# A nanobody against a DinB family protein, change by change

The target was a DinB family protein: MSVETVLPIWNALRERFTKMASGLTEEQLDMSIGESSVRSLLYHTAEVEYMFADWYLGKSMPAELPKATTLPELLHILNASDEQLKQALSELTEEQWHIPVESKMGASTPLEVVGRLMYHAGIHSGQIALIKKQ

The starting nanobody, numbered sequentially along its chain, was: QVQLQESGGGSVQAGGSLKLSCAASGRPIDGLYMGWFRQAPGQDREFVATITPLGTPNYADSVKGRFTISRDNAKNTGYLQMNSLKPEDTAVYYCAATSDLLGLEEEYFDYWGQGTQVTVSS

Structure prediction before any mutation:
């Protein structure tokens, strides 16, 4: 297993997520269903990418993540978190992809981390699509 | 496994303040999403606030600007500061926690406290 195999799979989902986010309006950011607004779902997507790069992949996140409220700020942090994750993945040895790492959120291999992040971004993309139809 | 115990509830006049605490035991909270939910008699339980492991809060519209959720991982405790209380805030308040990445939604919270009563009189 290498980053060259995994990265195209990650990009296939994550680039579509970013493209969806770039098409939003500032008004849409405050739309919500239940507990979650579009604004909070975008920020949370970036937050988890930073968290998992740090906790599972050895790429330290900033002591305090940037605040982001406007669409340009949210797109900026989403691009930054994606880049941080990709850098973390590129630093893995072939063996490390399959070795479980224990963290505050349980054990995962780096390969499983990519799958968990894809699932998370996919769920939030679906939530945003439904929120927009209100 | 984590056990959650709320405290700090009570009676207060409208406009007053209360601070709820949620003491956790059994495991550290520093990897958990935490939340506060409330239930008035005859009503469905409703979302009040959630906080991510990194401290990012989210609030119901009805409490924004009045309530503040926080966490102190060193004390293994979550908090809800409630200011400018209204009679409509009267409810049993429940603390909840989960390690699920989708811990912004009530249905993903696995661990629940027994609740603490908050009564706001006019």
């Amino acid at each position: 297993m290498s980053v060259e195999t995994v990265l195209p799979i990650w990009n296939a989902l994550r680039e579509r997520f970013t493209k969806m986010a770039s098409g939003l309006t500032e008004e849409q950011l405050d739309m919500s269903i239940g507990e979650s607004s579009v604004r909070s779902l975008l920020y949370h997507t970036a937050e988890v990418e930073y968290m998992f790069a740090d906790w599972y992949l050895g790429k330290s996140m900033p002591a305090e993540l940037p605040k982001a409220t406007t669409l340009p700020e949210l797109l900026h942090i989403l691009n930054a978190s994606d880049e941080q994750l990709k850098q973390a993945l590129s630093e893995l040895t072939e063996e490390q992809w399959h070795i479980p790492v224990e963290s505050k959120m349980g054990a995962s291999t780096p390969l499983e981390v990519v799958g968990r992040l894809m699932y998370h971004a996919g769920i939030h993309s679906g939530q945003i699509a439904l929120i927009k139809k209100q | 496994q984590v056990q959650l115990q709320e405290s700090g509830g009570g009676s207060v006049q409208a406009g007053g303040s209360l601070k709820l605490s949620c003491a956790a035991s059994g495991r550290p909270i520093d990897g958990l999403y935490m939340g506060w939910f409330r239930q008035a008699p005859g009503q469905d339980r409703e979302f009040v606030a959630t906080i991510t492991p990194l401290g990012t809060p989210n609030y119901a519209d009805s409490v924004k600007g009045r309530f503040t959720i926080s966490r102190d991982n060193a004390k293994n405790t979550g908090y809800l500061q409630m200011n400018s209380l209204k009679p409509e805030d009267t409810a049993v308040y429940y603390c909840a926690a989960t390690s699920d990445l989708l811990g912004l939604e009530e249905e993903y919270f696995d661990y629940w406290g027994q609740g603490t009563q908050v009564t706001v009189s006019s």

Every structure and outcome here was computed, with a model's assessment of the predicted interface deciding each comparison and nothing measured in the laboratory.

## The three binder loops

Trial 1 made the change G31A in CDR1, and computed binding went down relative to the starting design. The glycine had only grazed target K104 and M105, whereas the alanine's methyl group rested against K104. Binder D30 gained a salt bridge to that lysine and binder P53 met target M51, but binder L101 lost contact with target M105. The added contacts did not explain the decline, though the loop may have needed glycine's small size or backbone freedom.

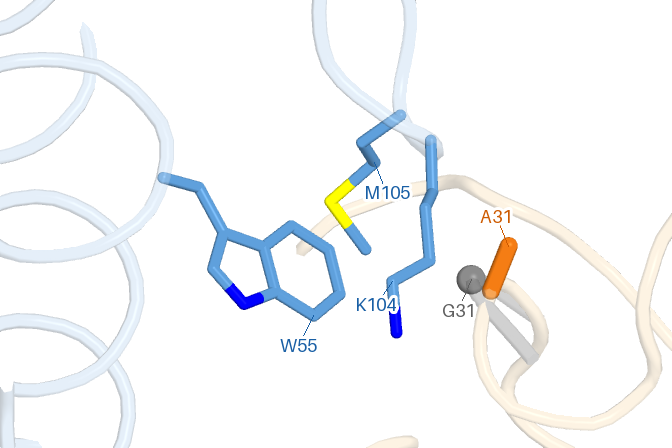
G31A beside target W55, K104 and M105, with the old side chain in gray, the new one in orange and target residues in blue. Each close-up shows one of several predicted models, with close polar atoms joined by dashes; the text counts only contacts that most of the models share.

Trial 2 combined T56H in CDR2 with E105K in CDR3 and scored far below the starting design. Binder T56 had leaned on target Y43 and hydrogen-bonded to E47, while binder E105 had hydrogen-bonded to target S36 and Q127. A lysine might have been expected to suit the nearby target E35, but the variant could not be placed reliably on the target. Neither change could be blamed alone.

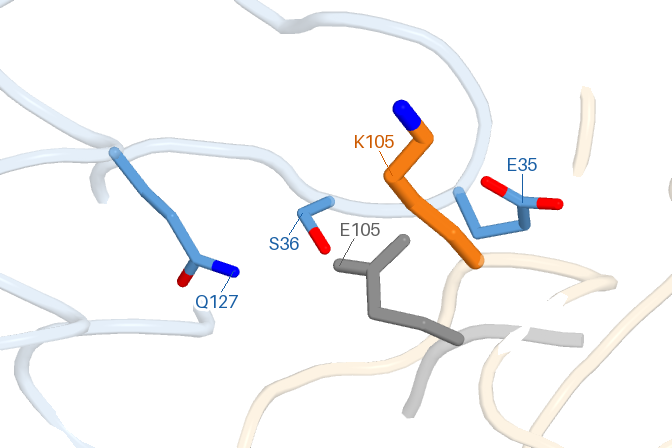
E105K with target E35, S36 and Q127.

In trial 3, S99G in CDR3 left computed binding about level. Serine and glycine each made only glancing contact with target M105, so removing the hydroxyl-bearing side chain apparently cost little. The starting design remained the running best.

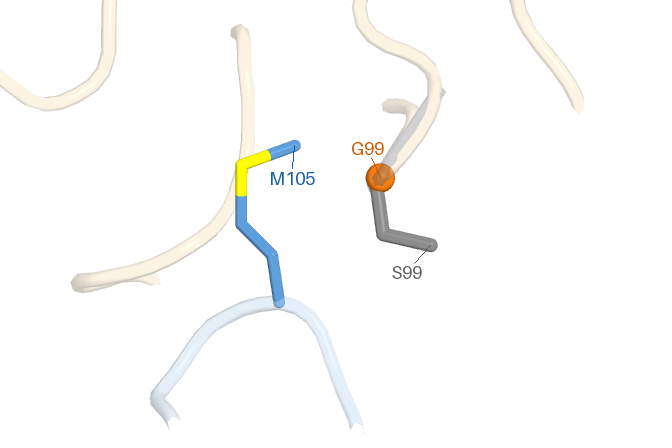
S99G next to target M105.

Trial 4 introduced two aromatic rings through T56Y and L101F, and came out far behind in the prediction. Binder Y56 lacked the threonine's hydrogen bond to target E47, instead lying against R39, S40 and Y43 and bonding to the backbone of A68. Binder F101 kept the leucine's contacts with target V48, M105 and H120 but traded F52 for H44. The nanobody shifted, and target H44 lost both its hydrogen bond with binder Y33 and its contact with binder L104. One or both rings may have been too bulky for the original arrangement.

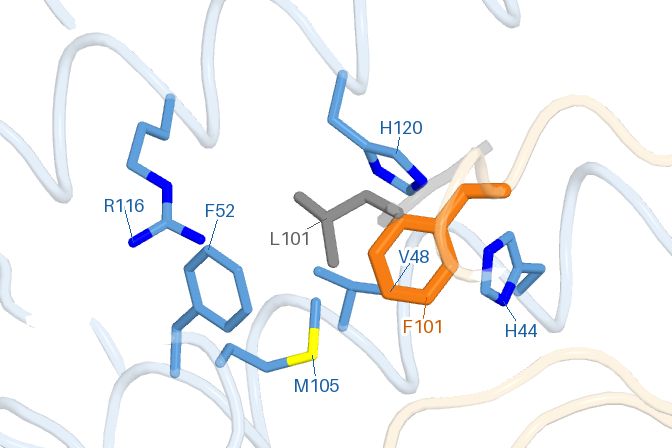
L101F among target H44, V48, F52, M105, R116 and H120.

G31S, in trial 5, was predicted to impair binding severely. Like alanine, serine pressed against target K104, and the salt bridge from binder D30 appeared again. Binder Y33 lost its hydrogen bond to target H44, and binder L54 parted from target L65. With a small nonpolar and a small polar replacement both faring poorly, simply having a side chain at position 31 looked like the problem.

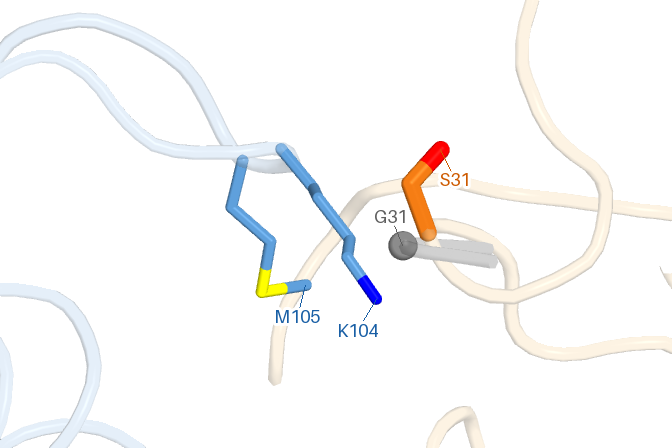
G31S alongside target K104 and M105.

Trial 6 paired L101G with L102F in CDR3 and came out ahead of the starting design in the prediction. Glycine gave up the leucine's packing against target V48, F52, M105 and H120. Next door, binder L102 had touched target I123, whereas the phenylalanine lay against the rings of Y119 and H120. Binder P53 also reached target M51, and binder N58 exchanged its hydrogen bond to the target E35 backbone for bonds to S36 and S40. A more flexible loop may have settled better, although this trial could not separate the two changes. Both were carried forward in the new running best.

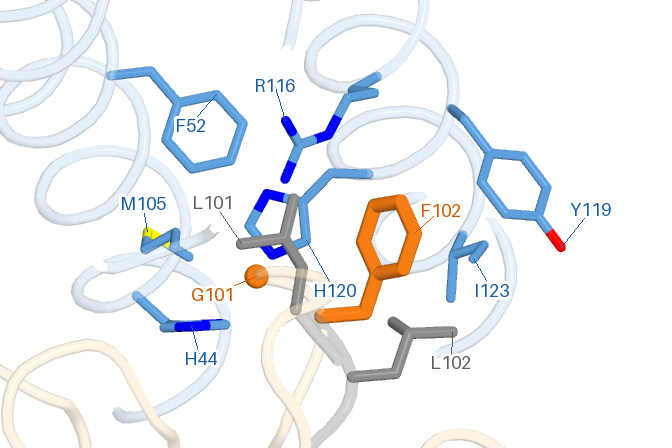
L101G and L102F with target residues including F52, Y119, H120 and I123.

## CDR2 and the neighbouring loops

Trial 7 shortened a CDR2 side chain with L54V, and computed binding went down sharply from the running best. The leucine had spanned target E47, M51, W55, M61 and L65, a largely hydrophobic patch. Valine, shorter and branched closer to the backbone, no longer reached W55 or L65. The patch seemed to require length as well as nonpolar character.

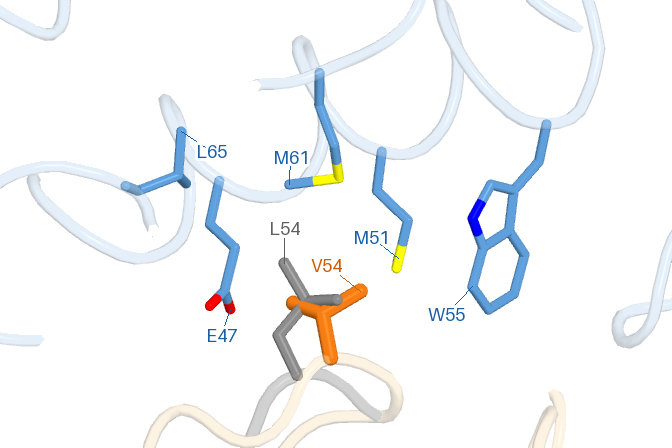
L54V against target E47, M51, W55, M61 and L65.

With Y59W, also in CDR2, trial 8 scored about the same as the running best. Neither ring held a lasting contact with the target, so tryptophan's extra surface presumably had nothing to engage. The change was not kept.

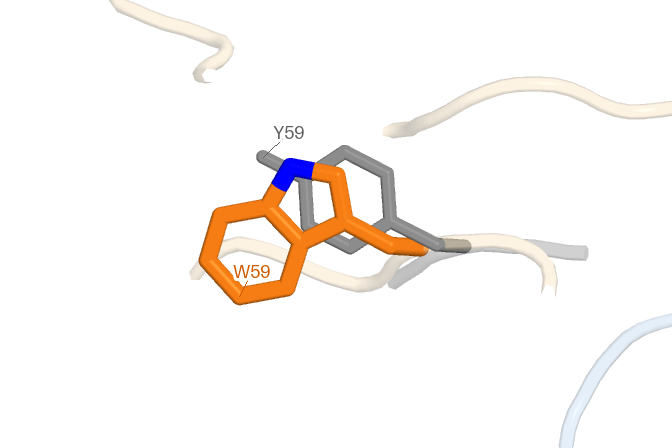
Y59W, with no target residue near enough to be drawn.

Trial 9 made G101L and Y108F, both in CDR3, and scored below the running best. The restored leucine nestled against target V48, F52, R116 and H120, with its backbone hydrogen-bonded to H44. Binder position 108 lost its contact with target I123, which binder F102 picked up. Further away, the hydrogen bonds from binder Y33 to target H44 and from binder N58 to target S36 disappeared, as did the contact of binder L54 with target L65. Local packing may have come at the expense of fit elsewhere, through either change.

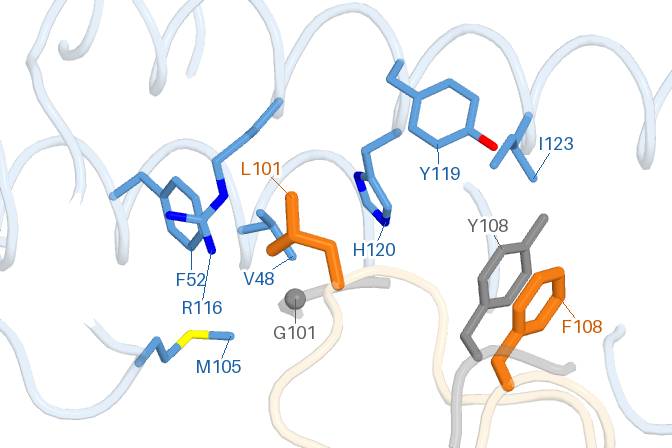
G101L and Y108F with target residues including V48, F52, R116, H120 and I123.

In trial 10, N58Q lengthened a CDR2 amide by one methylene group and came out far behind in the prediction. Asparagine had hydrogen-bonded to target S36 and S40, while glutamine retained only S40. Binder D100 gained a salt bridge to target R116, but binder D30 came off target K104 and binder L104 came off target H44. These scattered effects suggested that the longer side chain disturbed how the nanobody sat.

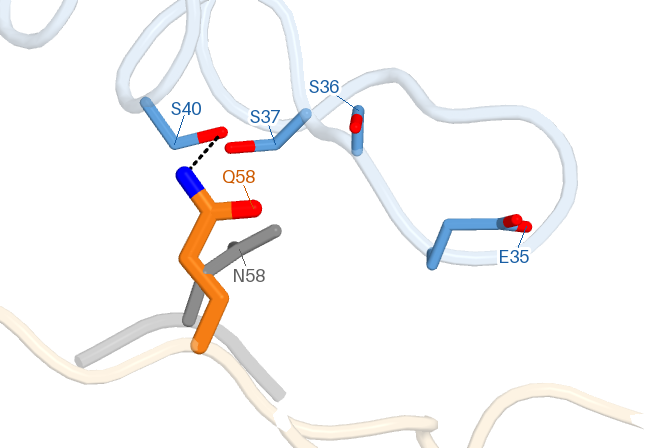
N58Q near target E35, S36, S37 and S40.

## Around target H44 and the E35 loop

Trial 11 tested Y33K in CDR1, which was predicted to impair binding greatly. The tyrosine had rested on target H44 and M51 and hydrogen-bonded to H44. With lysine, no dependable arrangement of the complex emerged. A flexible, charged chain was probably a poor substitute for a flat ring against these residues.

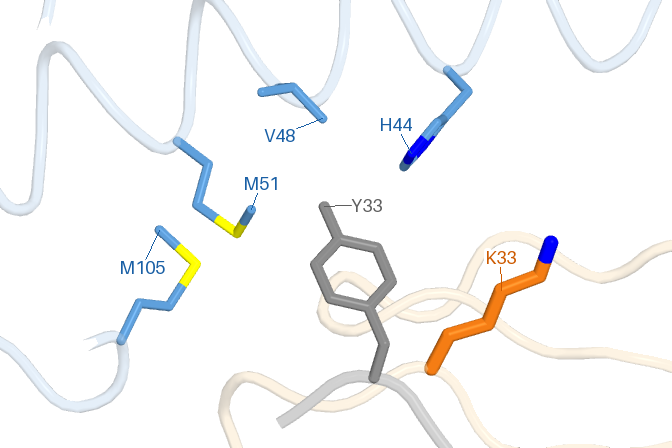
Y33K with target H44, V48, M51 and M105.

Trial 12 reversed a CDR3 charge with E105R, and computed binding fell steeply. In the running best, binder E105 had hydrogen-bonded to target Q127 while sitting near the like-charged E35. Arginine could in principle have turned that repulsion into attraction, but the model could not settle on a placement for the variant. Together with trial 2, this suggested that the site suited a hydrogen-bond acceptor better than a long, positive side chain.

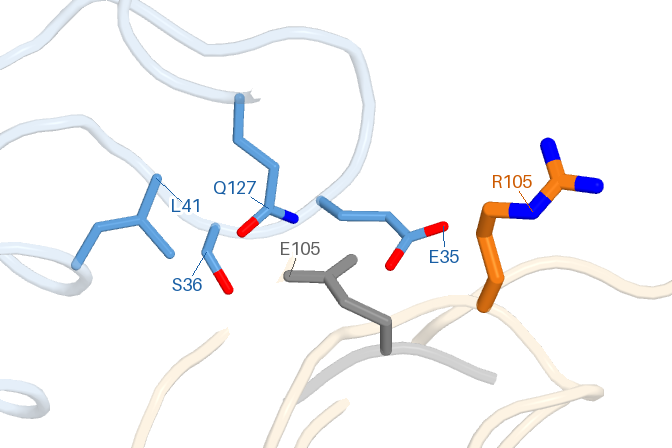
E105R, laid onto the earlier design's pose, with target E35, S36, L41 and Q127.

## CDR3 and CDR1 along target K104 to H124

Trial 13 joined G31D in CDR1 to F102A in CDR3 and scored far below the running best. Alanine removed the ring that had covered target Y119 and H120, while aspartate added bulk and charge where glycine had skimmed target W55, K104 and M105. The resulting complex was too uncertain for its contacts to be read. Earlier trials made position 31 a plausible cause, leaving the cost of F102A unknown.

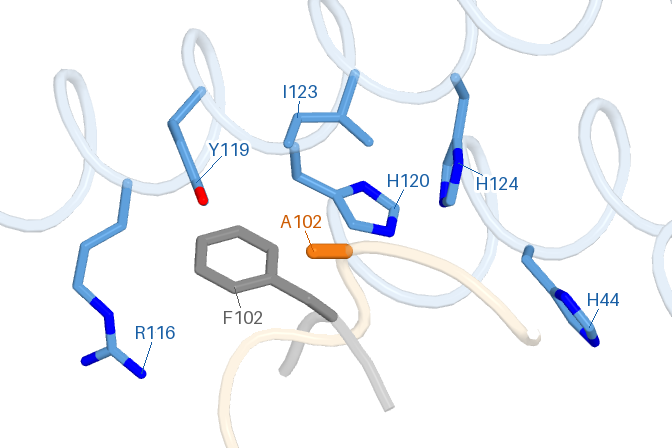
F102A facing target H44, R116, Y119, H120, I123 and H124.

In trial 14, the single change G101F came out behind in the prediction. Where glycine had made only light contact, the ring packed against target V48, F52, M105, R116 and H120, and the residue's backbone bonded to H44. Binder F102 gained target I123, while binder N58 lost its hydrogen bonds to target S36 and S40. As with leucine, filling this space brought no predicted benefit, perhaps because a nonpolar group offered nothing to the charge of target R116.

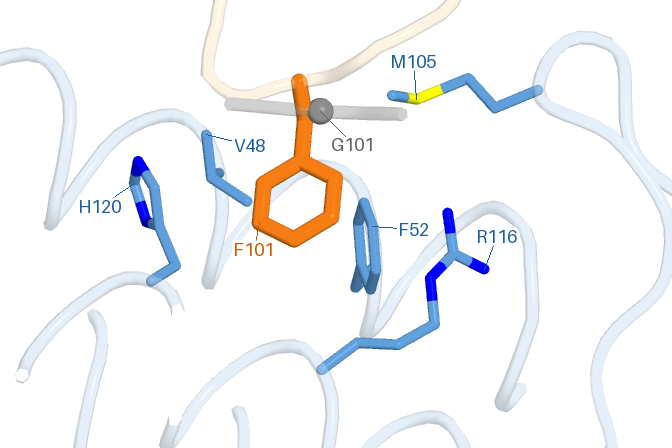
G101F among target V48, F52, M105, R116 and H120.

Trial 15 combined F102L with Y108F, and computed binding was essentially unchanged. The leucine held the same target partners, Y119 and H120, and binder F108 stayed on target I123. The backbone of binder G101 gained a hydrogen bond to target H120, while binder Y33 lost its own to target H44. Position 102 therefore seemed not to need an aromatic ring, which hinted that the glycine had mattered in trial 6. Neither change was carried forward.

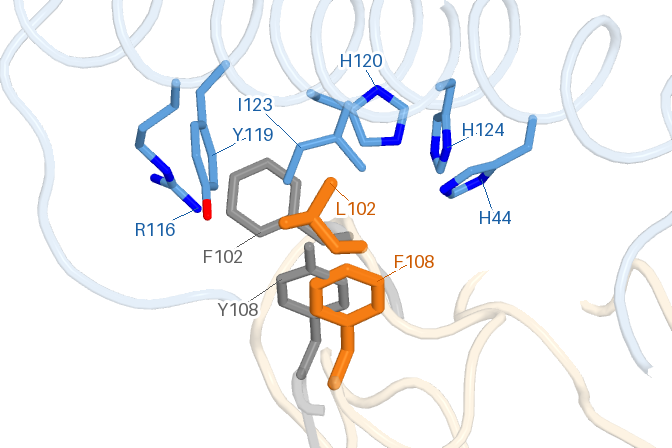
F102L and Y108F with target residues including Y119, H120 and I123.

F102Y and L104K, made together in trial 16, sent computed binding far down. The first added a hydroxyl to the ring lying on target Y119 and H120, and the second put a charge where leucine had contacted target H44. The variant had no trustworthy modelled position. Burying either polar group without a partner could have been costly, but their effects were not separated.

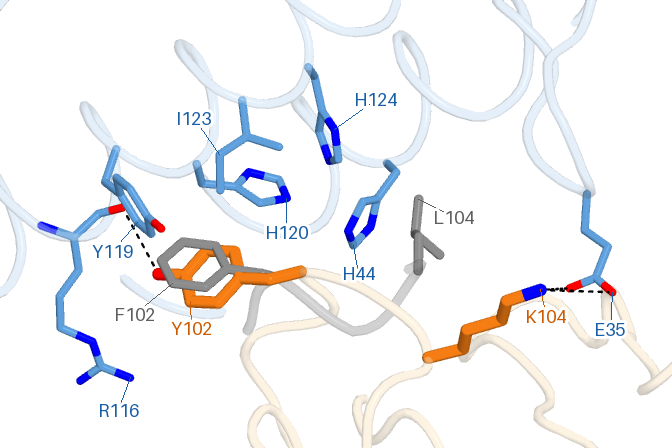
F102Y and L104K with target residues including E35, H44, Y119 and H120.

Trial 17 made G31Q in CDR1 and scored far below the running best. Glutamine placed a long polar side chain where glycine had just brushed target W55, K104 and M105, and the prediction left the nanobody's placement unresolved. Every replacement tried at this position had lost ground, consistent with a tight space or a backbone shape that favored glycine.

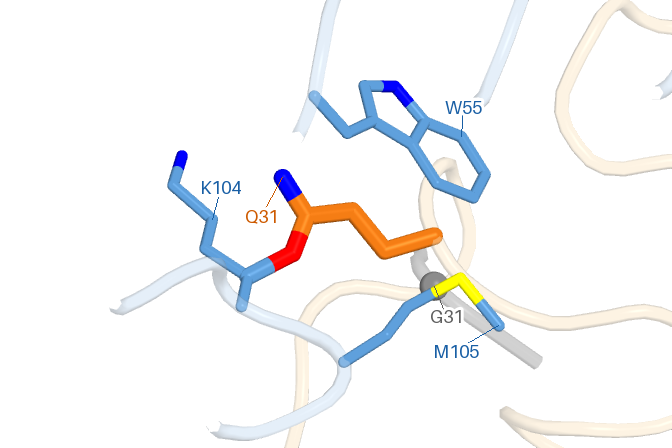
G31Q beside target W55, K104 and M105.

Trial 18 made G101E in CDR3 and scored above the running best. Unlike glycine, the glutamate packed against target V48, F52 and H120 and formed a salt bridge with R116, while its backbone hydrogen-bonded to H44 and H120. Binder F102 added contacts with target I123 and H124. Leucine and phenylalanine had also filled this space, so pairing with the arginine was the likeliest source of the advantage. Binder Y33 lost its hydrogen bond to target H44, and binder N58 its bonds to target S36 and S40, suggesting that those bonds alone had not decided earlier outcomes. The change was kept.

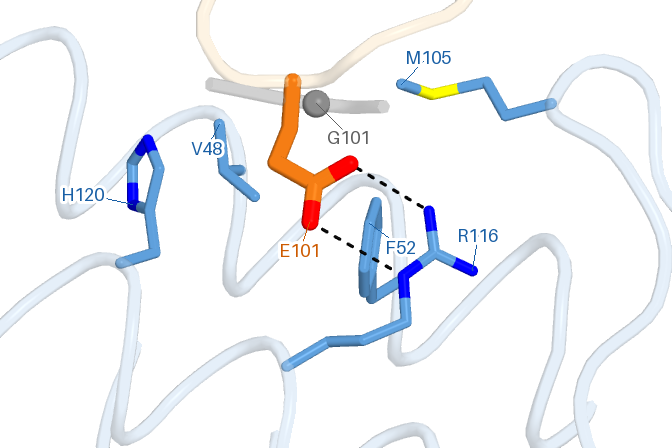
G101E among target V48, F52, M105, R116 and H120.

## The whole interface

The overall best design differed from the start by L101E and L102F. It came out far ahead of the start in the prediction, with a confidently modelled interface.

Its sequence was: QVQLQESGGGSVQAGGSLKLSCAASGRPIDGLYMGWFRQAPGQDREFVATITPLGTPNYADSVKGRFTISRDNAKNTGYLQMNSLKPEDTAVYYCAATSDEFGLEEEYFDYWGQGTQVTVSS

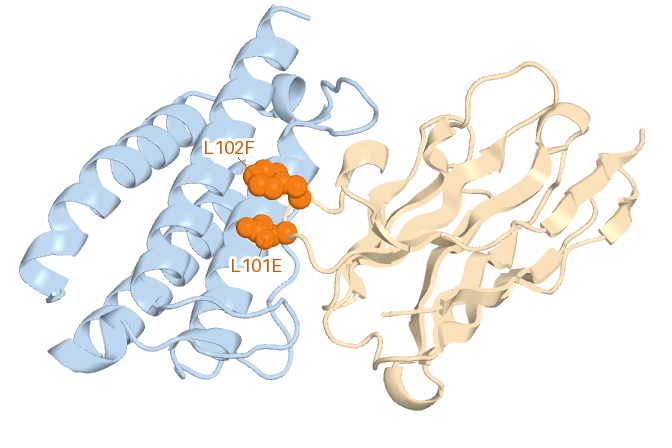
The final complex, with the target in pale blue, the binder in pale orange and the side chains that differ from the start as orange spheres.

In CDR3, the predictions favored glutamate at binder position 101, able both to pack against target V48, F52 and H120 and to pair with R116. Glycine came next, ahead of large nonpolar residues. Binder position 102 suited a sizeable hydrophobic side chain against target Y119 and H120, with leucine appearing about as suitable as phenylalanine.

In the other loops, the predictions favored glycine at binder position 31, tyrosine at 33 against target H44, leucine at 54 reaching target W55 and L65, and the short amide of asparagine at 58. Binder T52 and T56 supplied hydrogen bonds to target E47, binder L104 covered target H44, binder E105 bonded to target S36, and binder R27 and D30 held target K104. Of this last group, only E105 was changed alone, so the importance of the others was less certain.

The changes to avoid, as far as the predictions went, were adding a side chain at binder position 31, shortening 54, lengthening 58, and placing a positive charge at 33 or 105. Rings at 56 and lysine at 104 were also suspect, although they were tried only alongside other changes.